# Design review of a minibinder against YacL

The target was the UPF0231 protein YacL from Salmonella gallinarum.

Target sequence: MDYEFLRDVTGGVKVRMSMGHEVVGHWFNEEVKDNLSLLDEVEQAARTVKGSERSWQRAGHEYTIWMDGEEVMIRANQLDFSGDEMEEGMSYYDEESLSLCGMEDFLRVVAAYREFVSKA

Starting binder sequence: SPELEAEKEEVIKLIEAWTKKYKNLALSYAQTEKQKKKVEHLFGKLQDYSIYRARESNKPKGVLKRFMEMLMILIEAAIENLKAAAANQ

Co-folded model of the target and the binder:
């Protein structure tokens, strides 16, 4: 799972994830933004679920994060089934609805995000 | 161990069977080819991820438990949103 951090023209931080993990990036961009206390909550939840049979979830405005000690799932709150039909012969790909990753990989991105945001 | 590998294979079969069952249920609410492709994509993504984790795990039954939790979340969201799309047509 690869990631990239960018600053936009306003100085805001954007996260872009590798293929298959785009919704992790969307969660950072739409739920975390300037709200670093959400990251504190997520890291605390990760410590709480570690080594247990319990899971934890948090519904944001647009995305819900679910995790246990091993897995993270981030999904859009609304799965968009609208829109025009695809052109014939095109491959279907959906970068807006669902991403899954291991807890270790996810926490690595969180740590890297904190480091990037903290740089002057 | 042969016992662990047999357990992995049983868990993978269950993941495939439960995915097929709930994917087909979601497909019964899909009205367009794009909606069907999205259903196939979402359930395929969860299945592929869960099979990968089962192959890597020394506790495949734990992987199955997590898969079932995620599957129930996914099917509930899919049906709710497919019904909403149908009501707006």
């Amino acid at each position: 799972m690869d990631y990239e951090f960018l600053r936009d023209v306003t100085g805001g931080v954007k996260v872009r994830m590798s293929m298959g993990h785009e919704v992790v990036g969307h969660w950072f961009n739409e739920e975390v933004k300037d709200n670093l206390s959400l990251l504190d909550e997520v890291e605390q939840a990760a410590r709480t679920v570690k080594g247990s049979e319990r899971s934890w979830q948090r519904a944001g405005h647009e995305y819900t994060i679910w995790m246990d000690g091993e897995e993270v799932m981030i999904r859009a709150n609304q799965l968009d089934f609208s829109g025009d039909e695809m052109e014939e012969g095109m491959s279907y790909y959906d970068e807006e609805s669902l991403s899954l990753c291991g807890m270790e990989d996810f926490l690595r991105v969180v740590a890297a995000y904190r480091e990037f945001v903290s740089k002057a | 161990s042969p016992e662990l590998e047999a357990e992995k294979e049983e868990v993978i079969k269950l993941i495939e069977a439960w995915t097929k069952k709930y994917k087909n249920l979601a497909l019964s609410y899909a009205q367009t080819e794009k909606q069907k492709k999205k259903v196939e994509h979402l359930f395929g993504k969860l299945q592929d991820y869960s099979i990968y984790r089962a192959r890597e795990s020394n506790k495949p039954k734990g992987v199955l438990k997590r898969f079932m939790e995620m599957l129930m979340i996914l099917i509930e969201a899919a049906i709710e949103n497919l019904k909403a799309a149908a009501a707006n047509q």

All structures and binding outcomes here were computed, not measured.

1. The predicted consequence of N81H was preserved binding. On binder helix 3, histidine kept asparagine's packing against target Gln78, Leu79 and Phe81 and its hydrogen bond to the Leu79 backbone. An added bond to Gln78 brought no evident benefit, and the starting design remained the template for further changes.

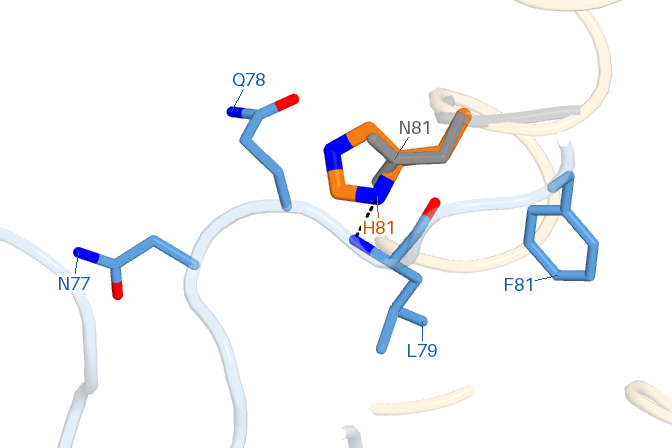
N81H beside target Gln78, Leu79 and Phe81, with the old side chain gray, the new one orange and target residues blue. The close-ups each come from a single predicted structure, whose polar contacts are dashed; the text follows the consensus of the predictions, so the two can differ.

2. Versus the template, the K34A variant was predicted to bind equally well. On helix 2, Lys34 had hydrogen-bonded to target Asp84 and Glu85, whereas alanine only grazed that loop, suggesting that those bonds were dispensable. Lysine was retained.

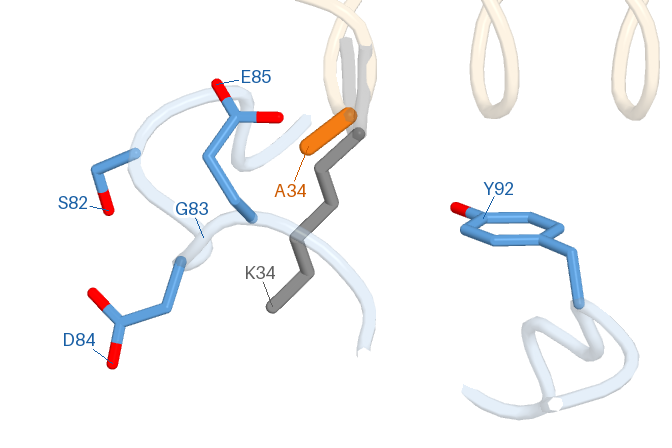
K34A beside target Gly83, Asp84 and Glu85.

3. Relative to the template, L82W made a poorer predicted binder and was dropped. Leu82, on helix 3, had rested against target Phe81; tryptophan instead hydrogen-bonded to target Asp80, and binder Gln35 lost its bond to the Phe81 backbone. The large indole may have fitted poorly beside this loop.

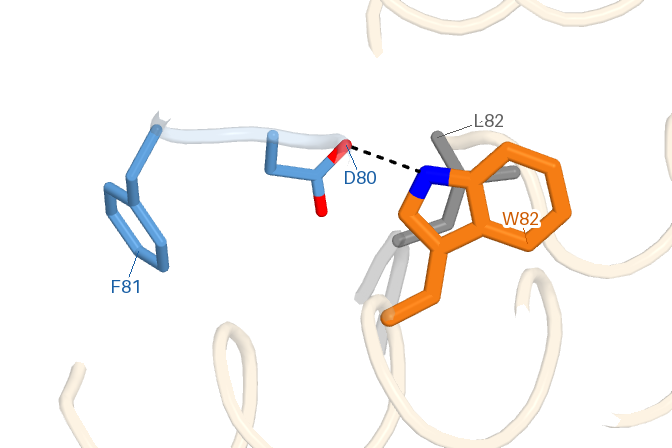
L82W with target Asp80 and Phe81.

4. When the binder took on K37I, modelled binding was unaltered. Both side chains lay against target Tyr92 from helix 2, so this contact probably depended on hydrocarbon surface more than charge. The template stood.

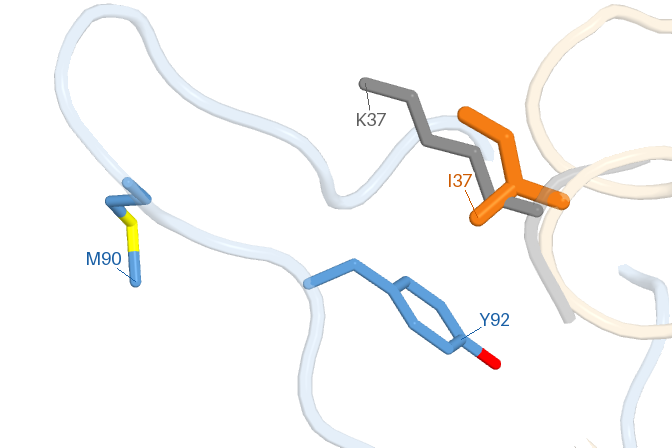
K37I near target Met90 and Tyr92.

5. The computed consequence of K38Y+R66Y+I73D was greatly weakened binding, and the set was discarded. On helix 2, Tyr38 kept a hydrogen bond to target Ser97 but lost lysine's salt bridge to Asp94. On helix 3, Tyr66 gave up arginine's bridges to target Asp68 and Glu71, while binder Asp73 traded isoleucine's packing against target Met73 for a bridge to Arg75. Removing positive partners from acidic residues and putting a charge on a hydrophobic patch could both have hurt, but no change was tested alone.

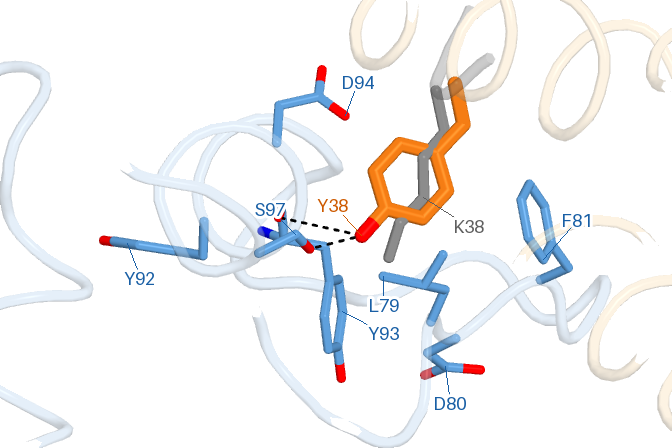
K38Y among target Asp80, Phe81, Tyr92, Asp94 and Ser97.

6. Versus the template, the A78I variant was predicted to be the stronger binder, and it became the new template. Ala78, on helix 3, had scarcely reached target Leu79 and Phe81. Isoleucine packed against the Phe81 ring, while binder Leu74 met target Leu98 and binder Lys65 formed a salt bridge with target Glu53. A larger, branched hydrophobic side chain probably suited this nonpolar site better.

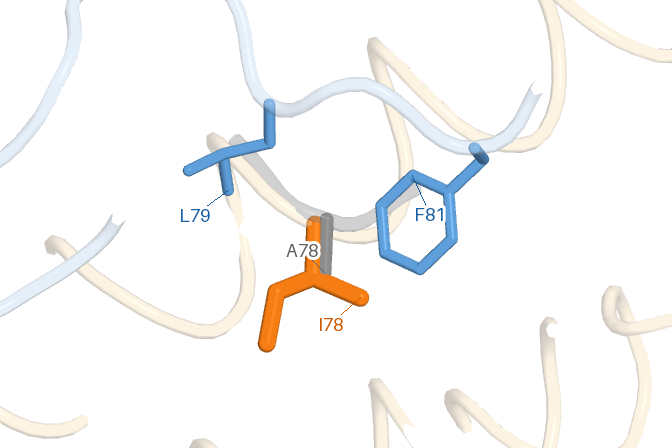
A78I facing target Leu79 and Phe81.

7. Relative to the template, E69Q+N81M+L82F gave an equivalent predicted binder and was not kept. Binder Gln69 lost glutamate's hydrogen bonds to target Ser55 and Trp66. Binder Met81 lay against target Leu79 and Asp80 without asparagine's backbone bond, and binder Phe82 found no lasting contact. New contacts from binder Lys34, including a salt bridge to target Glu85, may have compensated.

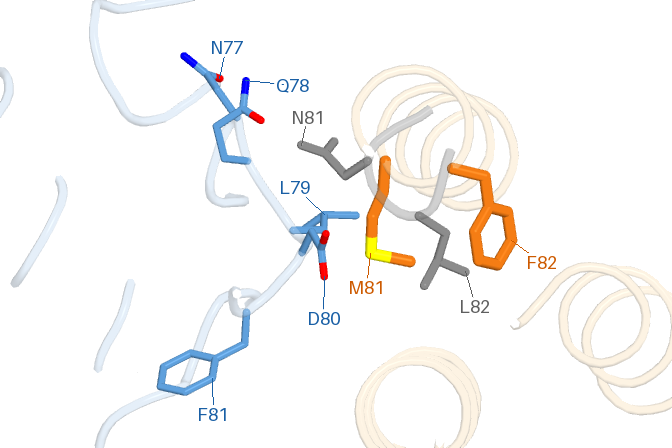
N81M+L82F near target Leu79, Asp80 and Phe81.

8. When the binder took on I78V, computed binding stayed about level, and isoleucine remained. Valine only brushed target Leu79 and Phe81, much as alanine had, so direct packing against Phe81 did not fully explain the gain in step 6.

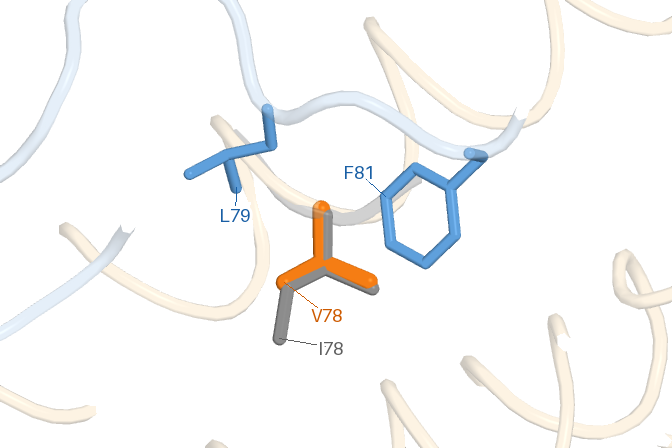
I78V facing target Leu79 and Phe81.

9. The expected consequence of E33H was preserved binding, and the template stood. This helix 2 position hydrogen-bonded to target Glu85 through its own backbone, which histidine supplied just as glutamate had.

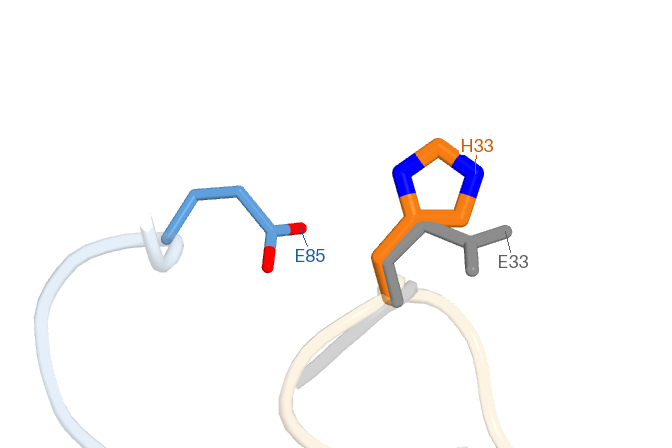
E33H beside target Glu85.

10. Versus the template, the N81F variant was modelled as an equally good binder and was set aside. The new ring spread across target Asn77, Gln78, Leu79 and Phe81 but could not hydrogen-bond to the Leu79 backbone. Broader packing may have offset the lost bond.

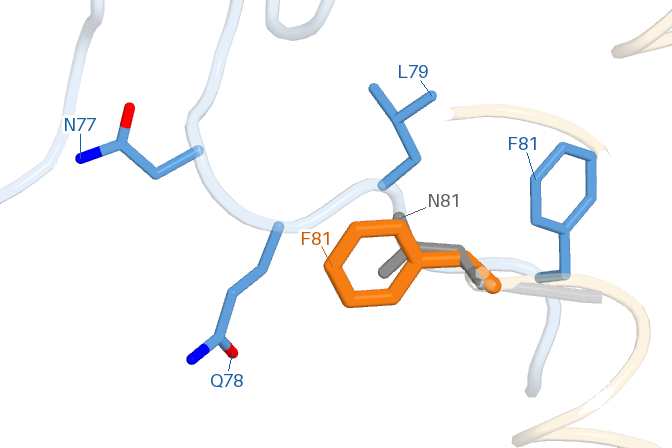
N81F with target Asn77, Gln78, Leu79 and Phe81.

11. Relative to the template, E33Y+R53K+R66N made a poorer predicted binder and was rejected. Binder Tyr33 added packing along target Met86 to Glu88. Lys53, on helix 2, lost arginine's salt bridges to target Glu70 and Glu71, and binder Asn66 replaced bridges to target Asp68 and Glu71 with a hydrogen bond to Asp68. Binder Tyr49 also lost its bond to Glu71. Weaker pairing with this acidic patch was a likely cause, although the changes were not separated.

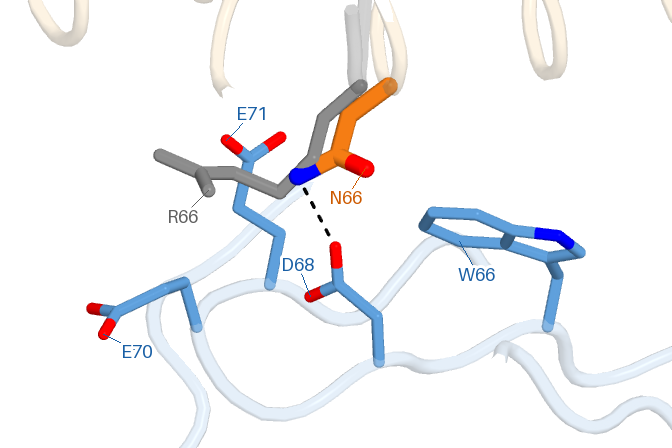
R66N among target Trp66, Asp68, Glu70 and Glu71.

12. When the binder took on K34R, the result was a slight improvement in predicted binding, and the change was carried forward. Arginine kept the backbone bond to target Glu85 and the packing against Met86, and also reached Gly83. Binder Met70 newly touched target Glu71. The broader guanidinium group may have covered the loop a little better.

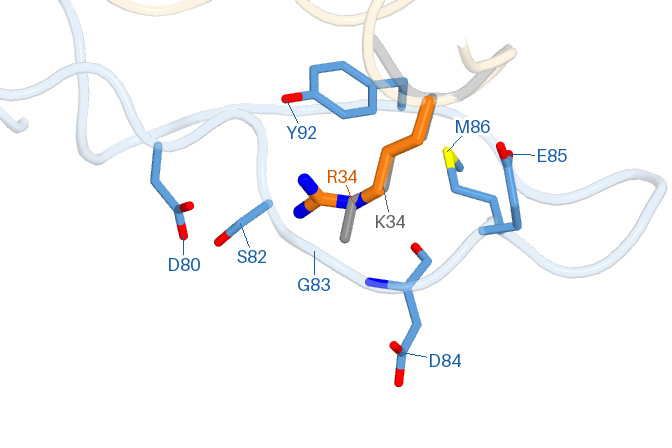
K34R along target Gly83, Glu85 and Met86.

13. The modelled consequence of E33N was unchanged binding, so glutamate stayed. The backbone bond to target Glu85 persisted and nothing else shifted, again suggesting that this side chain mattered little.

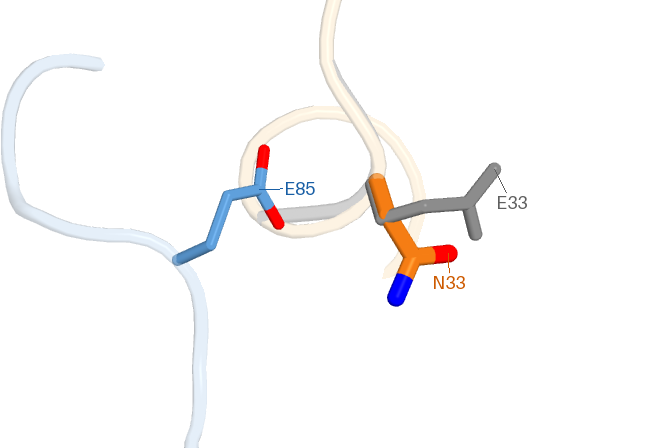
E33N beside target Glu85.

14. Versus the template, the K45R variant was expected to bind about as well and was not adopted. From helix 2, arginine kept lysine's bonds to the backbone of target Asp94 and Leu98, adding a bond to Tyr93 and packing against Leu100. Losses elsewhere, including the bridge from binder Arg66 to target Asp68, may have cancelled these gains.

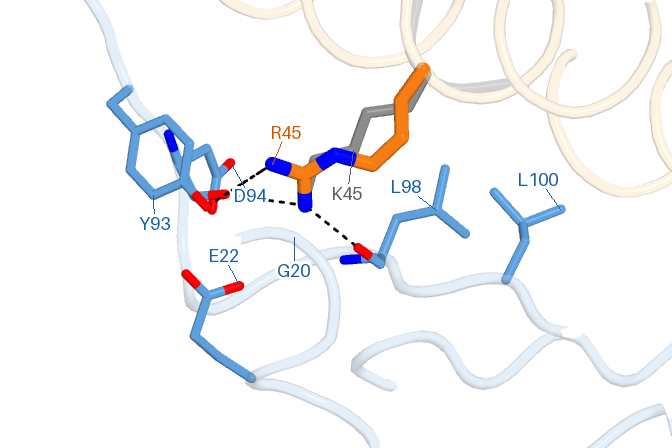
K45R near target Tyr93, Asp94, Leu98 and Leu100.

15. Relative to the template, R34H produced an equivalent binder in the predictions, and arginine stayed. Histidine gave up target Gly83 but hydrogen-bonded to Glu85 through its side chain and lay against Glu85, Met86 and Tyr92, apparently a comparable way to hold the loop.

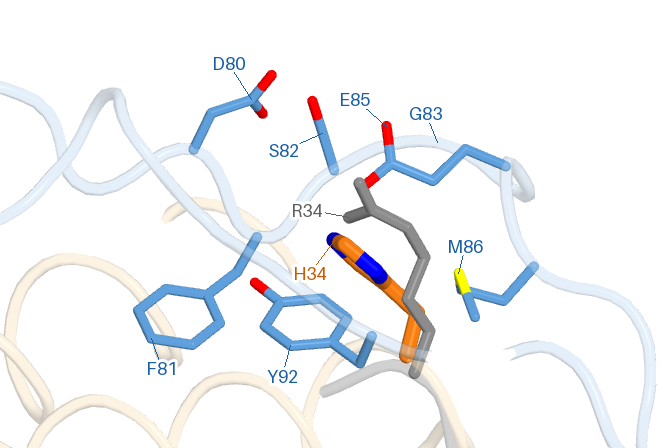
R34H with target Gly83, Glu85, Met86 and Tyr92.

16. When the binder took on E33R, predicted binding hardly moved, and the template stood. Arginine kept the backbone bond to target Glu85, bonded to the Met86 backbone and touched Glu88. Even reversing the charge beside this acidic loop offered no clear advantage.

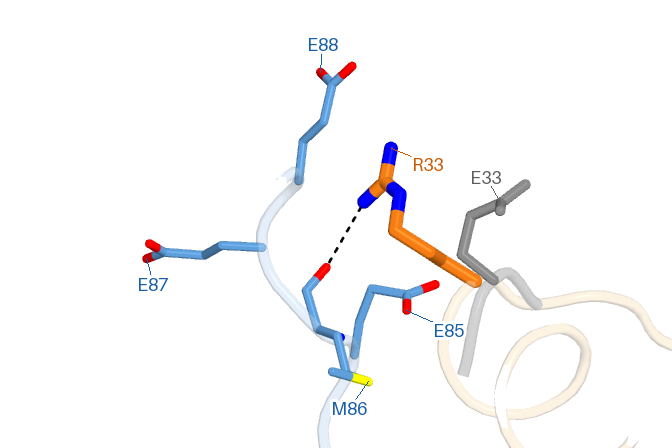
E33R along target Glu85, Met86, Glu87 and Glu88.

17. The predicted consequence of K38S+L42Y+I78L was much weaker binding, and the set was dropped. The short binder Ser38 lost lysine's salt bridge to target Asp94 and hydrogen bonds to Asp80 and Ser97. Tyr42, on helix 2, extended leucine's contact with target Leu98 to Leu79 and Ser97, while binder Leu78 touched target Leu79 and Phe81. Binder Gln35 lost its bond to Phe81, and binder Val39 its packing there. As in step 5, removing Lys38 was a plausible but unisolated cause; crowding by tyrosine was another.

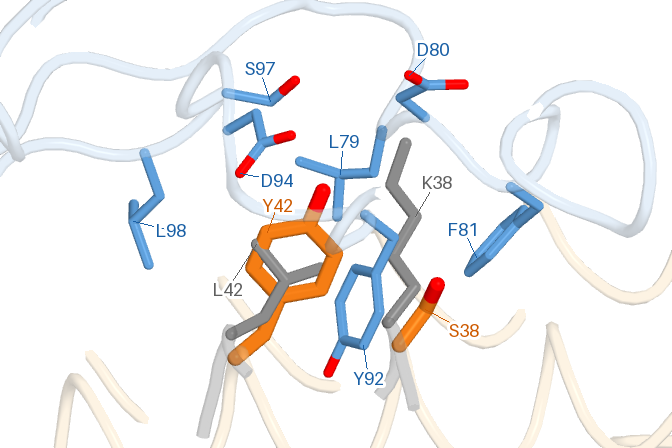
K38S+L42Y among target Asp80, Phe81, Asp94, Ser97 and Leu98.

18. Versus the template, the K65R variant was computed to be a slightly stronger binder and took its place. On helix 3, lysine's salt bridge to target Glu53 gave way to arginine packing against the same residue. The contacts did not explain the gain.

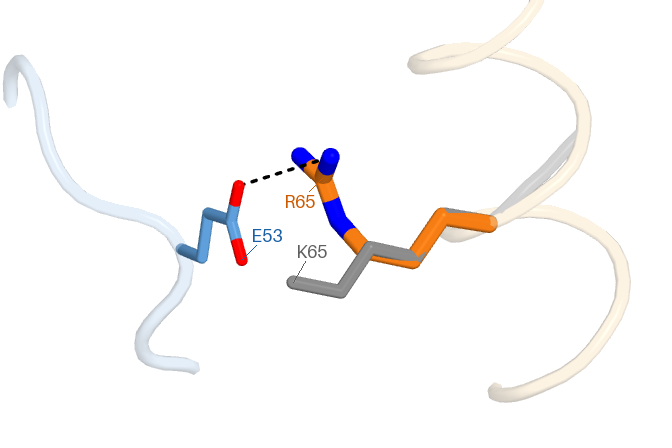
K65R beside target Glu53.

19. Relative to the template, I75S+N81Q+A85V made a slightly better predicted binder and was kept. On helix 3, Gln81 hydrogen-bonded to the backbone of target Asn77 as well as Leu79. Binder Val85 packed against target Phe81 and Ser82, where alanine had only skimmed Phe81. Binder position 75 had no stable target contact before or after, and binder Arg34 gained a salt bridge to target Asp80. A closer fit to this loop may have helped, though no single change could be credited.

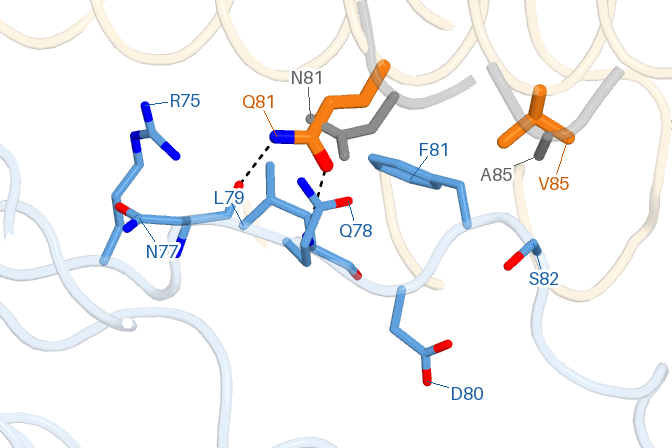
N81Q+A85V near target Asn77, Leu79, Phe81 and Ser82.

The best design carried K34R+K65R+I75S+A78I+N81Q+A85V. It was predicted to bind far better than the starting design, with a confidently modelled interface.

Final binder sequence: SPELEAEKEEVIKLIEAWTKKYKNLALSYAQTERQKKKVEHLFGKLQDYSIYRARESNKPKGVLRRFMEMLMILSEAIIEQLKAVAANQ

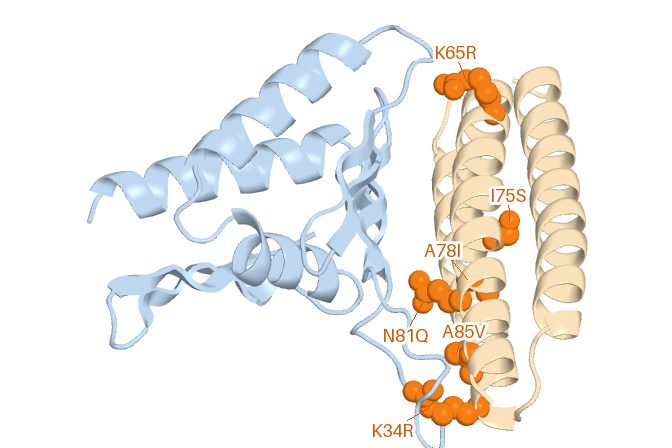
The final complex, with the target pale blue, the binder pale orange and side chains that differ from the start as orange spheres.

The predictions favored hydrophobic side chains around target Phe81, supplied by binder Val39, Ile78, Leu82 and Val85, with Gln35 and Gln81 hydrogen-bonding to that loop's backbone. They also favored positive partners for the target's acidic residues: binder Lys38 for target Asp94, and binder Arg53 and Arg66 for the patch around target Glu71. Arginine was slightly preferred to lysine at binder positions 34 and 65. On the target's strands, binder Met70 and Ile73 covered Trp66 and Met73, binder Leu42 met Leu98, and binder Tyr49 bonded to Glu71, although none was varied alone. Binder positions 33, 37, 45 and 81 tolerated the single changes tried. The predictions argued against tryptophan at binder position 82 and, from combined changes only, against replacing Lys38, Arg53 or Arg66 or introducing Asp73 or Tyr42.